# Mutating a minibinder against the molecular chaperone DnaJ from Opitutae

Target sequence, molecular chaperone DnaJ (possibly one domain of it): MKKSEIFLPKVAAKPGNMLFRFSLGQALYDEGETTSAIPHLKECANSREDWMLPRILLGKAMLADGQDANAKPILEAALQLAVEQDHDDPAKELRSILADF

Starting binder sequence: SEEEELEELEEKLKEQMEIALDRARFLLEDEELYEIFREKVEEMVKRLKEGGLTEESLDEAFDEIFEFLEELLFNGRRRR

Predicted structure:
């Protein structure tokens, strides 16, 4: 059973649970459903200013969806969080992605 | 049969708790927080097997485990 099929009914029943929503958004992204993942990851990022992972995935999903201009400020915010929170590997990846803009 | 239905529920329990543990391993950087979560999952599995495993009790337990994970993640010192 696909992970998105597990989390979709959970999000439907508890739309304010951001771990269910993040899990759904990540599952959709991993399954190649990038357009469908975006609104869920966006809600997660908006729910907490200090949450790095939804911003990374949202930015990557937007790039895959052809929304480069929208992705850039989100990836820049993710890099700032990665640096502030001492996440070296995510910061290195984000710098590489942003160098191509 | 009732035996086959229980075996299917126990397989579903195992699958869902493995999903929860994987989410915790991915989200919690602090090994101490992960160990706390893992112990909570083990206690829940034991409670369900002793107290009656049903589709409803499994669904409620999955929700409860994710609520506990949320508390650990957003009250912990480090997270992804």

Every structure and binding effect described here is computed, not measured; the effects are plausible, but they remain predictions.

## Trial 1: R80→V

The starting design is the first reference, the best design so far, against which each change is judged. Replacing the binder's R80 with valine is predicted to leave affinity about the same, so the reference stands.

R80 sits in the loop near the binder's C-terminus. Its backbone hydrogen-bonds to the backbone of the target's L53, and its side chain rests against the same residue. V80 has no steady contact with the target. Losing these contacts without a clear penalty suggests that they contribute little here.

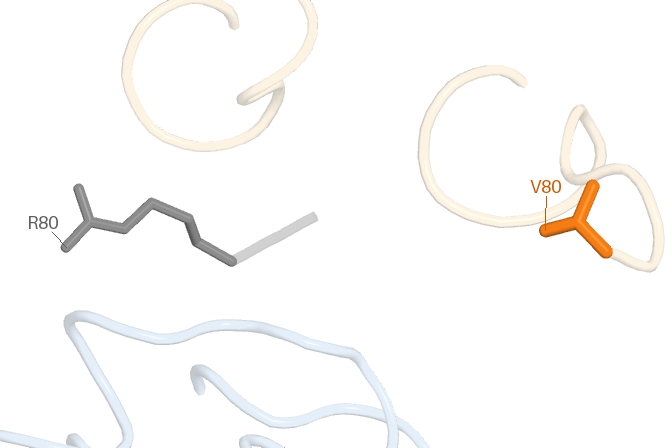
Close-up of R80→V, with the old side chain in gray and the new one in orange; no target residue is close enough to be drawn. The close-ups each come from a single predicted structure, whose polar contacts are dashed; the description keeps to bonds found in a majority of the models.

## Trial 2: F62→M

This mutation is predicted to make the design bind more weakly, and the reference is kept.

F62 lies on the binder's third helix, where its ring covers the target's I6, F7, K10 and F20. M62 is still hydrophobic, but it keeps only the contact with K10. A likely reason is that methionine, slimmer and not aromatic, fills this largely greasy patch less completely than phenylalanine does.

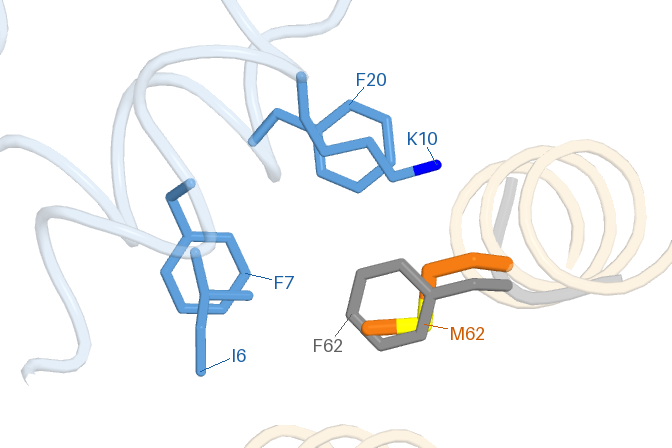
Close-up of F62→M, with the target's I6, F7, K10 and F20.

## Trial 3: F62→I

Isoleucine at the same position is also expected to reduce affinity, so F62 stays in the reference.

I62 only grazes the target's F20, and the contacts with I6, F7 and K10 are gone. The surroundings shift too. D59 and D63 lose their salt bridges with the target's K10, and F66 no longer touches F7. In partial exchange, Q16 hydrogen-bonds to K10, and R23 lies against F7 and S23. As with methionine, the inference is that a smaller, non-aromatic side chain cannot cover what the phenylalanine ring covers.

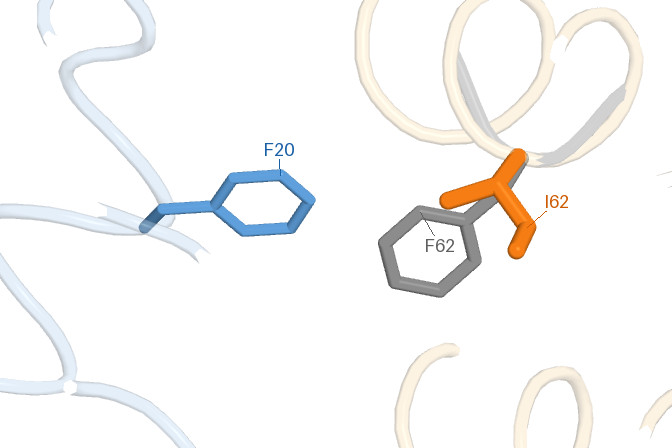
Close-up of F62→I, with the old binder laid onto the new pose and the target's F20 shown.

## Trial 4: L28→A

The predicted effect is positive, and the design carrying A28 becomes the new reference.

L28 is in the loop after the first helix and has no steady contact with the target, before or after the change. The differences appear elsewhere. L73 now reaches the target's L19, R79 lies against W51, and the backbone of R80 adds a hydrogen bond to the backbone of M52. Against that, D22 loses its salt bridge with K3, and R23 its hydrogen bond to S23. How a smaller side chain at position 28 would cause these shifts is not clear from the contacts.

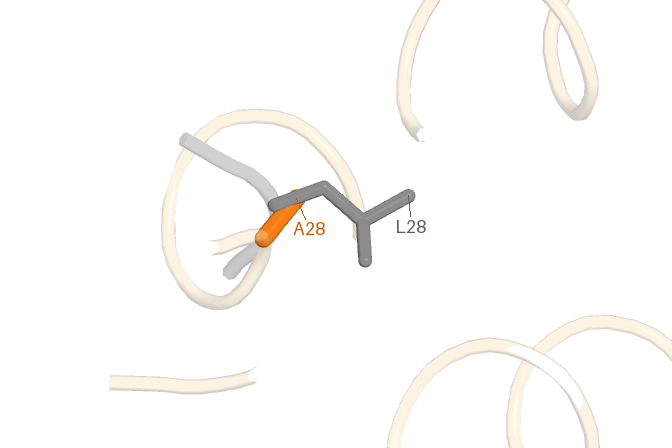
Close-up of L28→A; no target residue is close enough to be drawn.

## Trial 5: D63→L and E70→A

Together, these two mutations on the third helix are predicted to weaken binding. The reference does not change.

In the reference, D63 forms a salt bridge with the target's K10, while E70 hydrogen-bonds to N17 and rests against L19. L63 turns to F20 instead, and A70 keeps only the contact with L19. Both changes remove a negative charge facing a target surface that carries K10 and K14, which may explain the loss. The trial cannot say which mutation matters more.

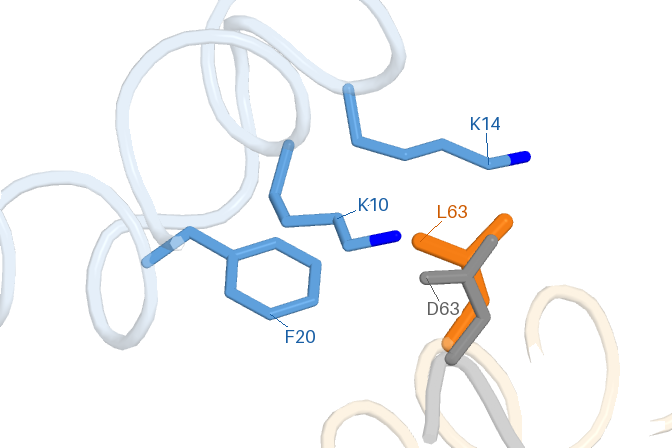
Close-up of D63→L, with the target's K10, K14 and F20.

## Trial 6: L69→S

This single mutation is predicted to weaken binding by a large margin, and L69 is retained.

L69, on the third helix, is in hydrophobic contact with the target's L19. S69 only brushes it. E70 also loses its contact with L19, and R80 its contact with H87, while L27 moves onto L19 and F62 onto F20. The probable cause is polarity: serine is small and polar, a poor partner for a leucine.

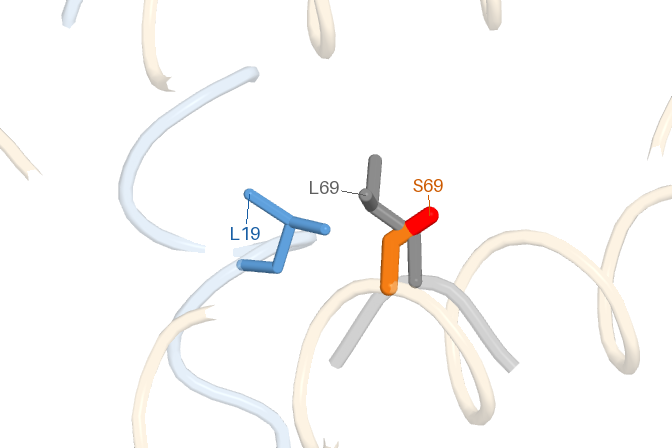
Close-up of L69→S, with the target's L19.

## Trial 7: R80→Y

Tyrosine at position 80 is expected to reduce affinity, so the reference keeps its arginine.

Y80 still lies against the target's L53 and H87, and it adds M52. Its backbone keeps the hydrogen bond to L53 but loses the one to M52. Nearby, R23 gains contact with F7, F62 with F20, and D63 a salt bridge with K14. On paper the interface looks at least as full as before, so these contacts do not explain the decline. Valine, which touched nothing here, cost little in the starting design.

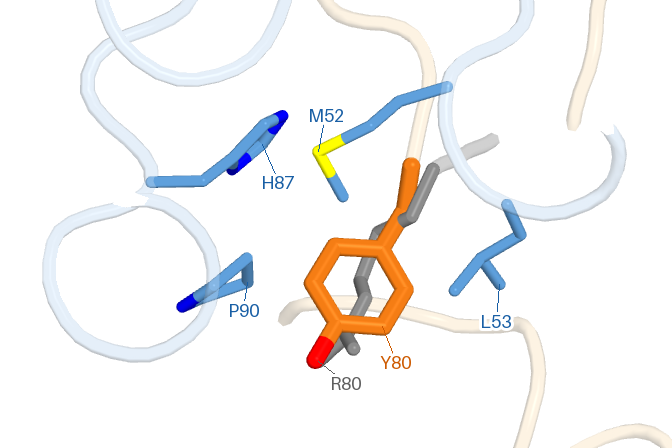
Close-up of R80→Y, with the target's M52, L53, H87 and P90.

## Trial 8: E15→Q and L27→V

With both mutations on the first helix, the design is predicted to bind much more weakly, and neither is carried forward.

E15 has no steady contact with the target, and neither does Q15. L27 rests against the target's F22, a contact that V27 loses. L73 also leaves L19, and R79 leaves W51, although D63 gains a salt bridge with K14 and E70 a hydrogen bond to the backbone of M18. Valine is shorter than leucine and may not reach F22, but the pair leaves the share of each mutation open.

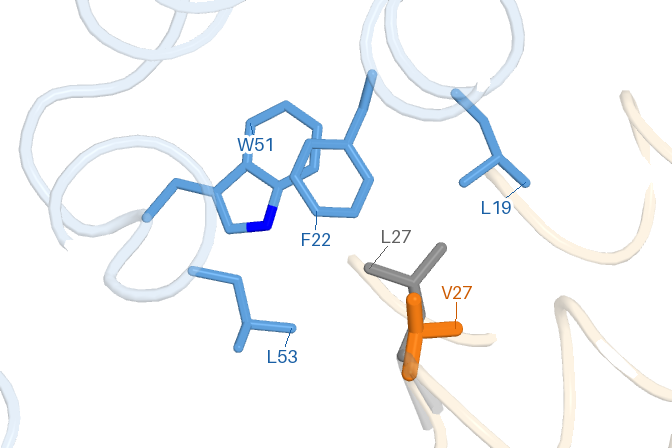
Close-up of L27→V, with the target's L19, F22, W51 and L53.

## Trial 9: L27→A

Here position 27 changes alone, and the predicted effect is again strongly negative. L27 remains in the reference.

A27 has no steady contact with the target, so F22 loses its leucine partner. E70 also loses L19, R79 loses W51, and the backbone of R80 loses its hydrogen bond to M52. The result shows that shortening L27 is costly by itself in these predictions. It fits the idea that F22 needs a hydrophobic side chain long enough to meet it.

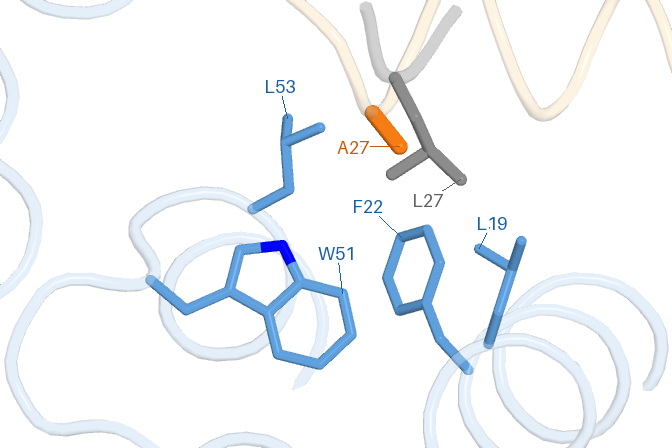
Close-up of L27→A, with the target's L19, F22, W51 and L53.

## Trial 10: E29→A and G76→P

This pair of loop mutations is predicted to make binding much weaker, and the reference is unchanged.

E29 lightly touches the target's Q85 and H87; A29 keeps only a slight contact with H87. G76 has no steady contact with the target, and P76 has none either. Elsewhere, D22 gains a salt bridge with K3, while F62 loses I6 and F66 loses L19. Because proline is far more rigid than glycine, the change at position 76 may disturb the loop, but the two effects are not separated.

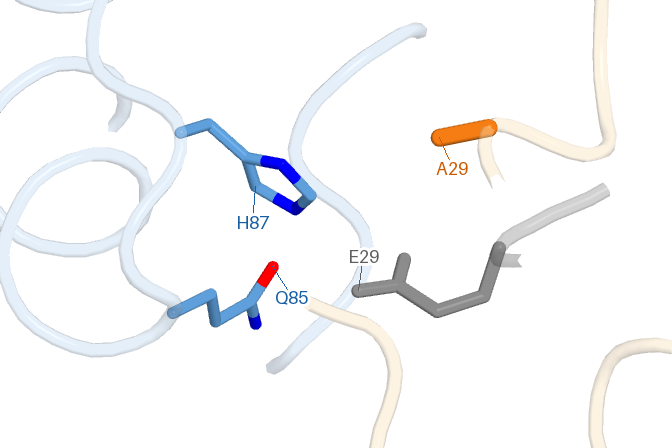
Close-up of E29→A, with the target's Q85 and H87.

## Trial 11: F26→T and F66→M

The combination is predicted to bind more tightly, and both mutations enter the new reference.

F26, on the first helix, covers the target's F22, Q26 and L53, whereas T26 only skims them. F66, on the third helix, rests against F7, L19 and F20; M66 keeps L19 and F20. At the same time, D22 forms a salt bridge with K3, and R23 lies against F7 and hydrogen-bonds to S23. The binder also loses contacts, including the salt bridge between D59 and the target's K10. One possible reading is that the smaller residues make room for the polar contacts of D22 and R23, but neither mutation can be credited alone.

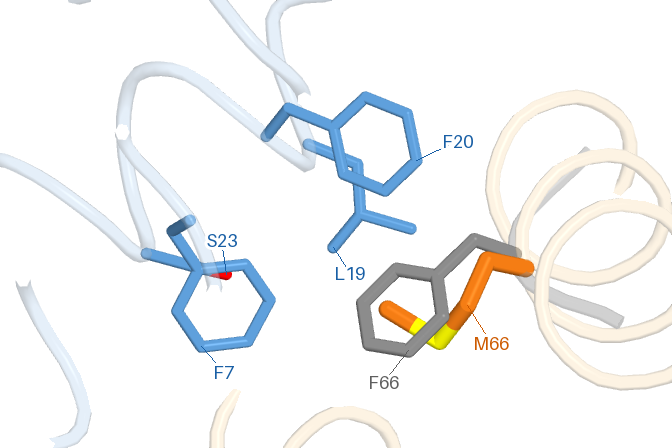
Close-up of F66→M, with the target's F7, L19, F20 and S23.

## Trial 12: R38→V

Affinity is predicted to stay about the same, and the reference keeps R38.

This residue lies on the second helix, away from the target, and neither arginine nor valine makes a steady contact there. With no contact to gain or lose, a neutral result is unsurprising.

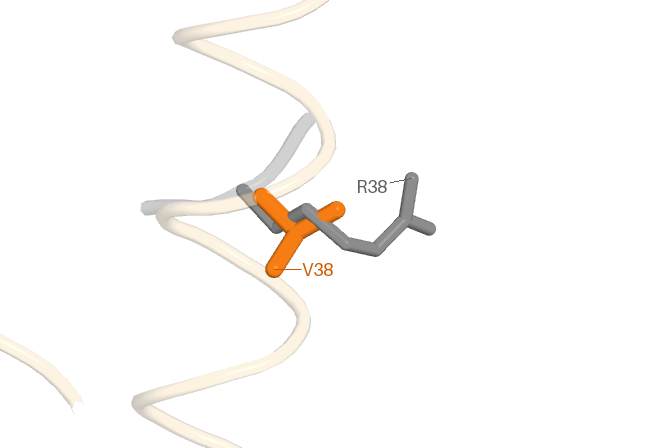
Close-up of R38→V; no target residue is close enough to be drawn.

## Trial 13: E42→F and L73→V

Together, these mutations are expected to reduce affinity, so the reference stays in place.

E42, on the second helix, does not contact the target, and F42 does not either. L73, on the third helix, lightly touches the target's L19, and V73 loses that touch. Its neighbor F74 also moves off M18 and L19 and onto R48. Valine's shorter side chain may leave L19 less well covered, though this trial does not isolate the effect.

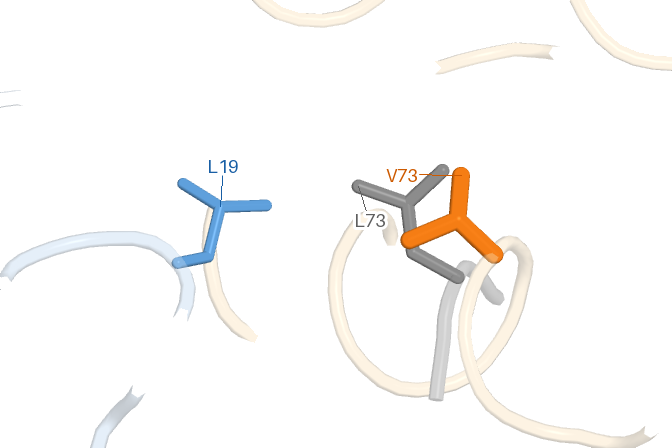
Close-up of L73→V, with the target's L19.

## Trial 14: L58→A

The predicted change in affinity is negligible, and L58 remains.

Position 58 is on the third helix but has no steady contact with the target, with either leucine or alanine. The one shift noted is that F62 regains contact with the target's I6, which does not translate into a clear predicted benefit.

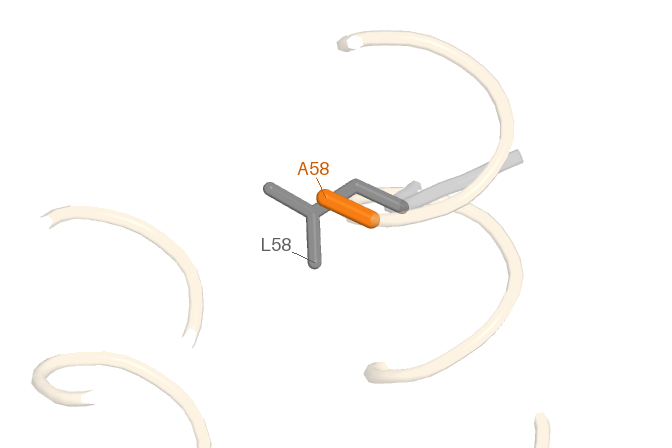
Close-up of L58→A; no target residue is close enough to be drawn.

## Trial 15: E35→R and E39→D

This pair is predicted to leave binding essentially unchanged, and the reference is kept.

Both residues are on the second helix, and none of the four side chains, old or new, makes a steady contact with the target. E35→R reverses a charge, while E39→D preserves one. Away from the interface, neither seems to matter much.

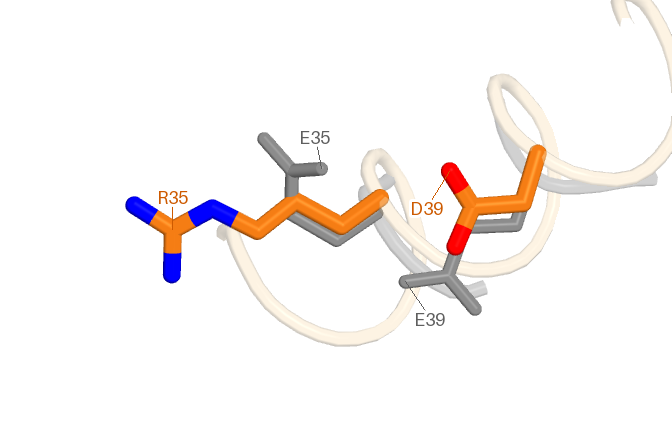
Close-up of E35→R and E39→D; no target residue is close enough to be drawn.

## Trial 16: E42→F

On its own, this mutation is predicted to make little difference, and E42 stays.

Neither side chain contacts the target. The result also helps with the earlier pair that included L73→V: since E42→F alone is about neutral, the loss seen there more likely comes from L73→V, or from the two acting together.

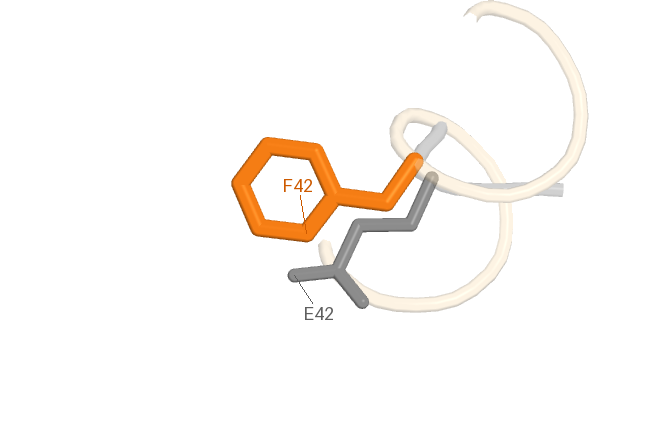
Close-up of E42→F; no target residue is close enough to be drawn.

## Trial 17: E10→K and E35→R

Predicted binding is again about level with the reference, which does not change.

The binder's position 10, on the first helix, and position 35, on the second, have no steady contact with the target before or after. D59 does regain a salt bridge with the target's K10, yet no clear benefit is predicted.

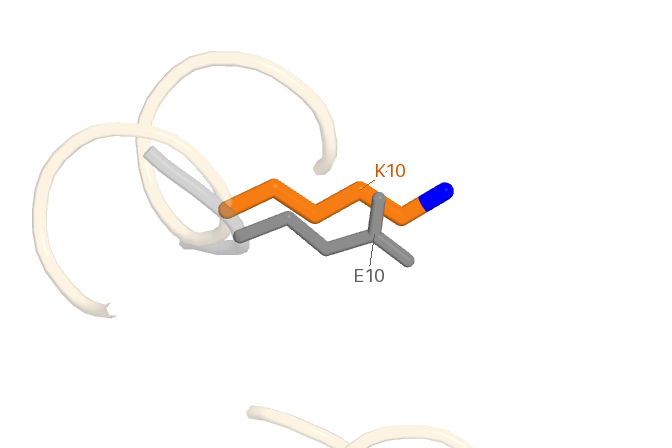
Close-up of E10→K in the binder; no target residue is close enough to be drawn.

## Trial 18: L27→G and R79→V

The predicted effect of this pair is strongly negative, and both original residues are retained.

In the reference, L27 rests against the target's F22 and W51. R79, in the C-terminal loop, forms a salt bridge with D50 and lies against W51, although it also sits near the like-charged R48. With both mutations, the model no longer places the binder reliably, so the new contacts cannot be read. Glycine has no side chain to offer F22, and valine has no charge to offer D50. Either loss could contribute.

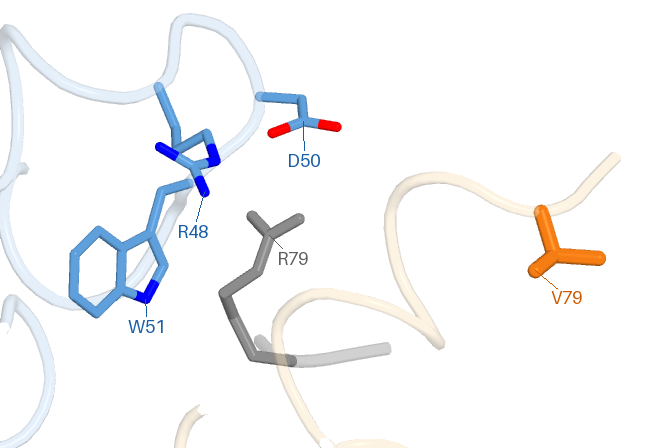
Close-up of R79→V, with the variant laid onto the earlier design's pose and the target's R48, D50 and W51 shown.

## The final design

The best design overall is the reference set in trial 11. It carries L28→A, F26→T and F66→M, and is predicted to bind much more tightly than the starting design.

Final binder sequence: SEEEELEELEEKLKEQMEIALDRARTLAEDEELYEIFREKVEEMVKRLKEGGLTEESLDEAFDEIMEFLEELLFNGRRRR

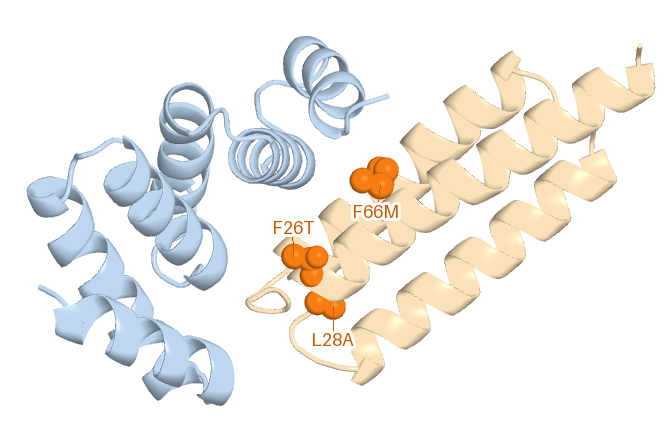
The whole final complex, with the target in pale blue, the binder in pale orange and the side chains that differ from the start as orange spheres.

## What this target wants from a binder

The predictions favor a hydrophobic core built from the binder's first and third helices. Position 27 calls for leucine, to meet the target's F22: alanine alone is costly, and valine and glycine also fare badly, though each was tried with a second mutation. Position 62 favors phenylalanine over methionine or isoleucine. Position 69 needs a hydrophobic residue facing the target's L19, and serine there is best avoided. Leucine at 73 probably helps as well.

Around that core, the target's lysines favor acidic partners. D22 can pair with K3, D63 with K10 and E67 with K14. Removing the acids at 63 and 70 together is unfavorable. R79 plausibly helps by pairing with D50, but it was never tested alone.

More bulk is not always better. Alanine at 28 is favored, as is the combination of T26 and M66, whose separate effects are unknown. At position 80, arginine and valine look similar, while tyrosine is worse for reasons the contacts do not show. Proline at 76 is a risk, though it was only tried alongside E29→A.

Finally, the changes at positions 10, 35, 38, 39, 42 and 58, which do not contact the target, are predicted to do little. Effort is better spent on the residues that face it.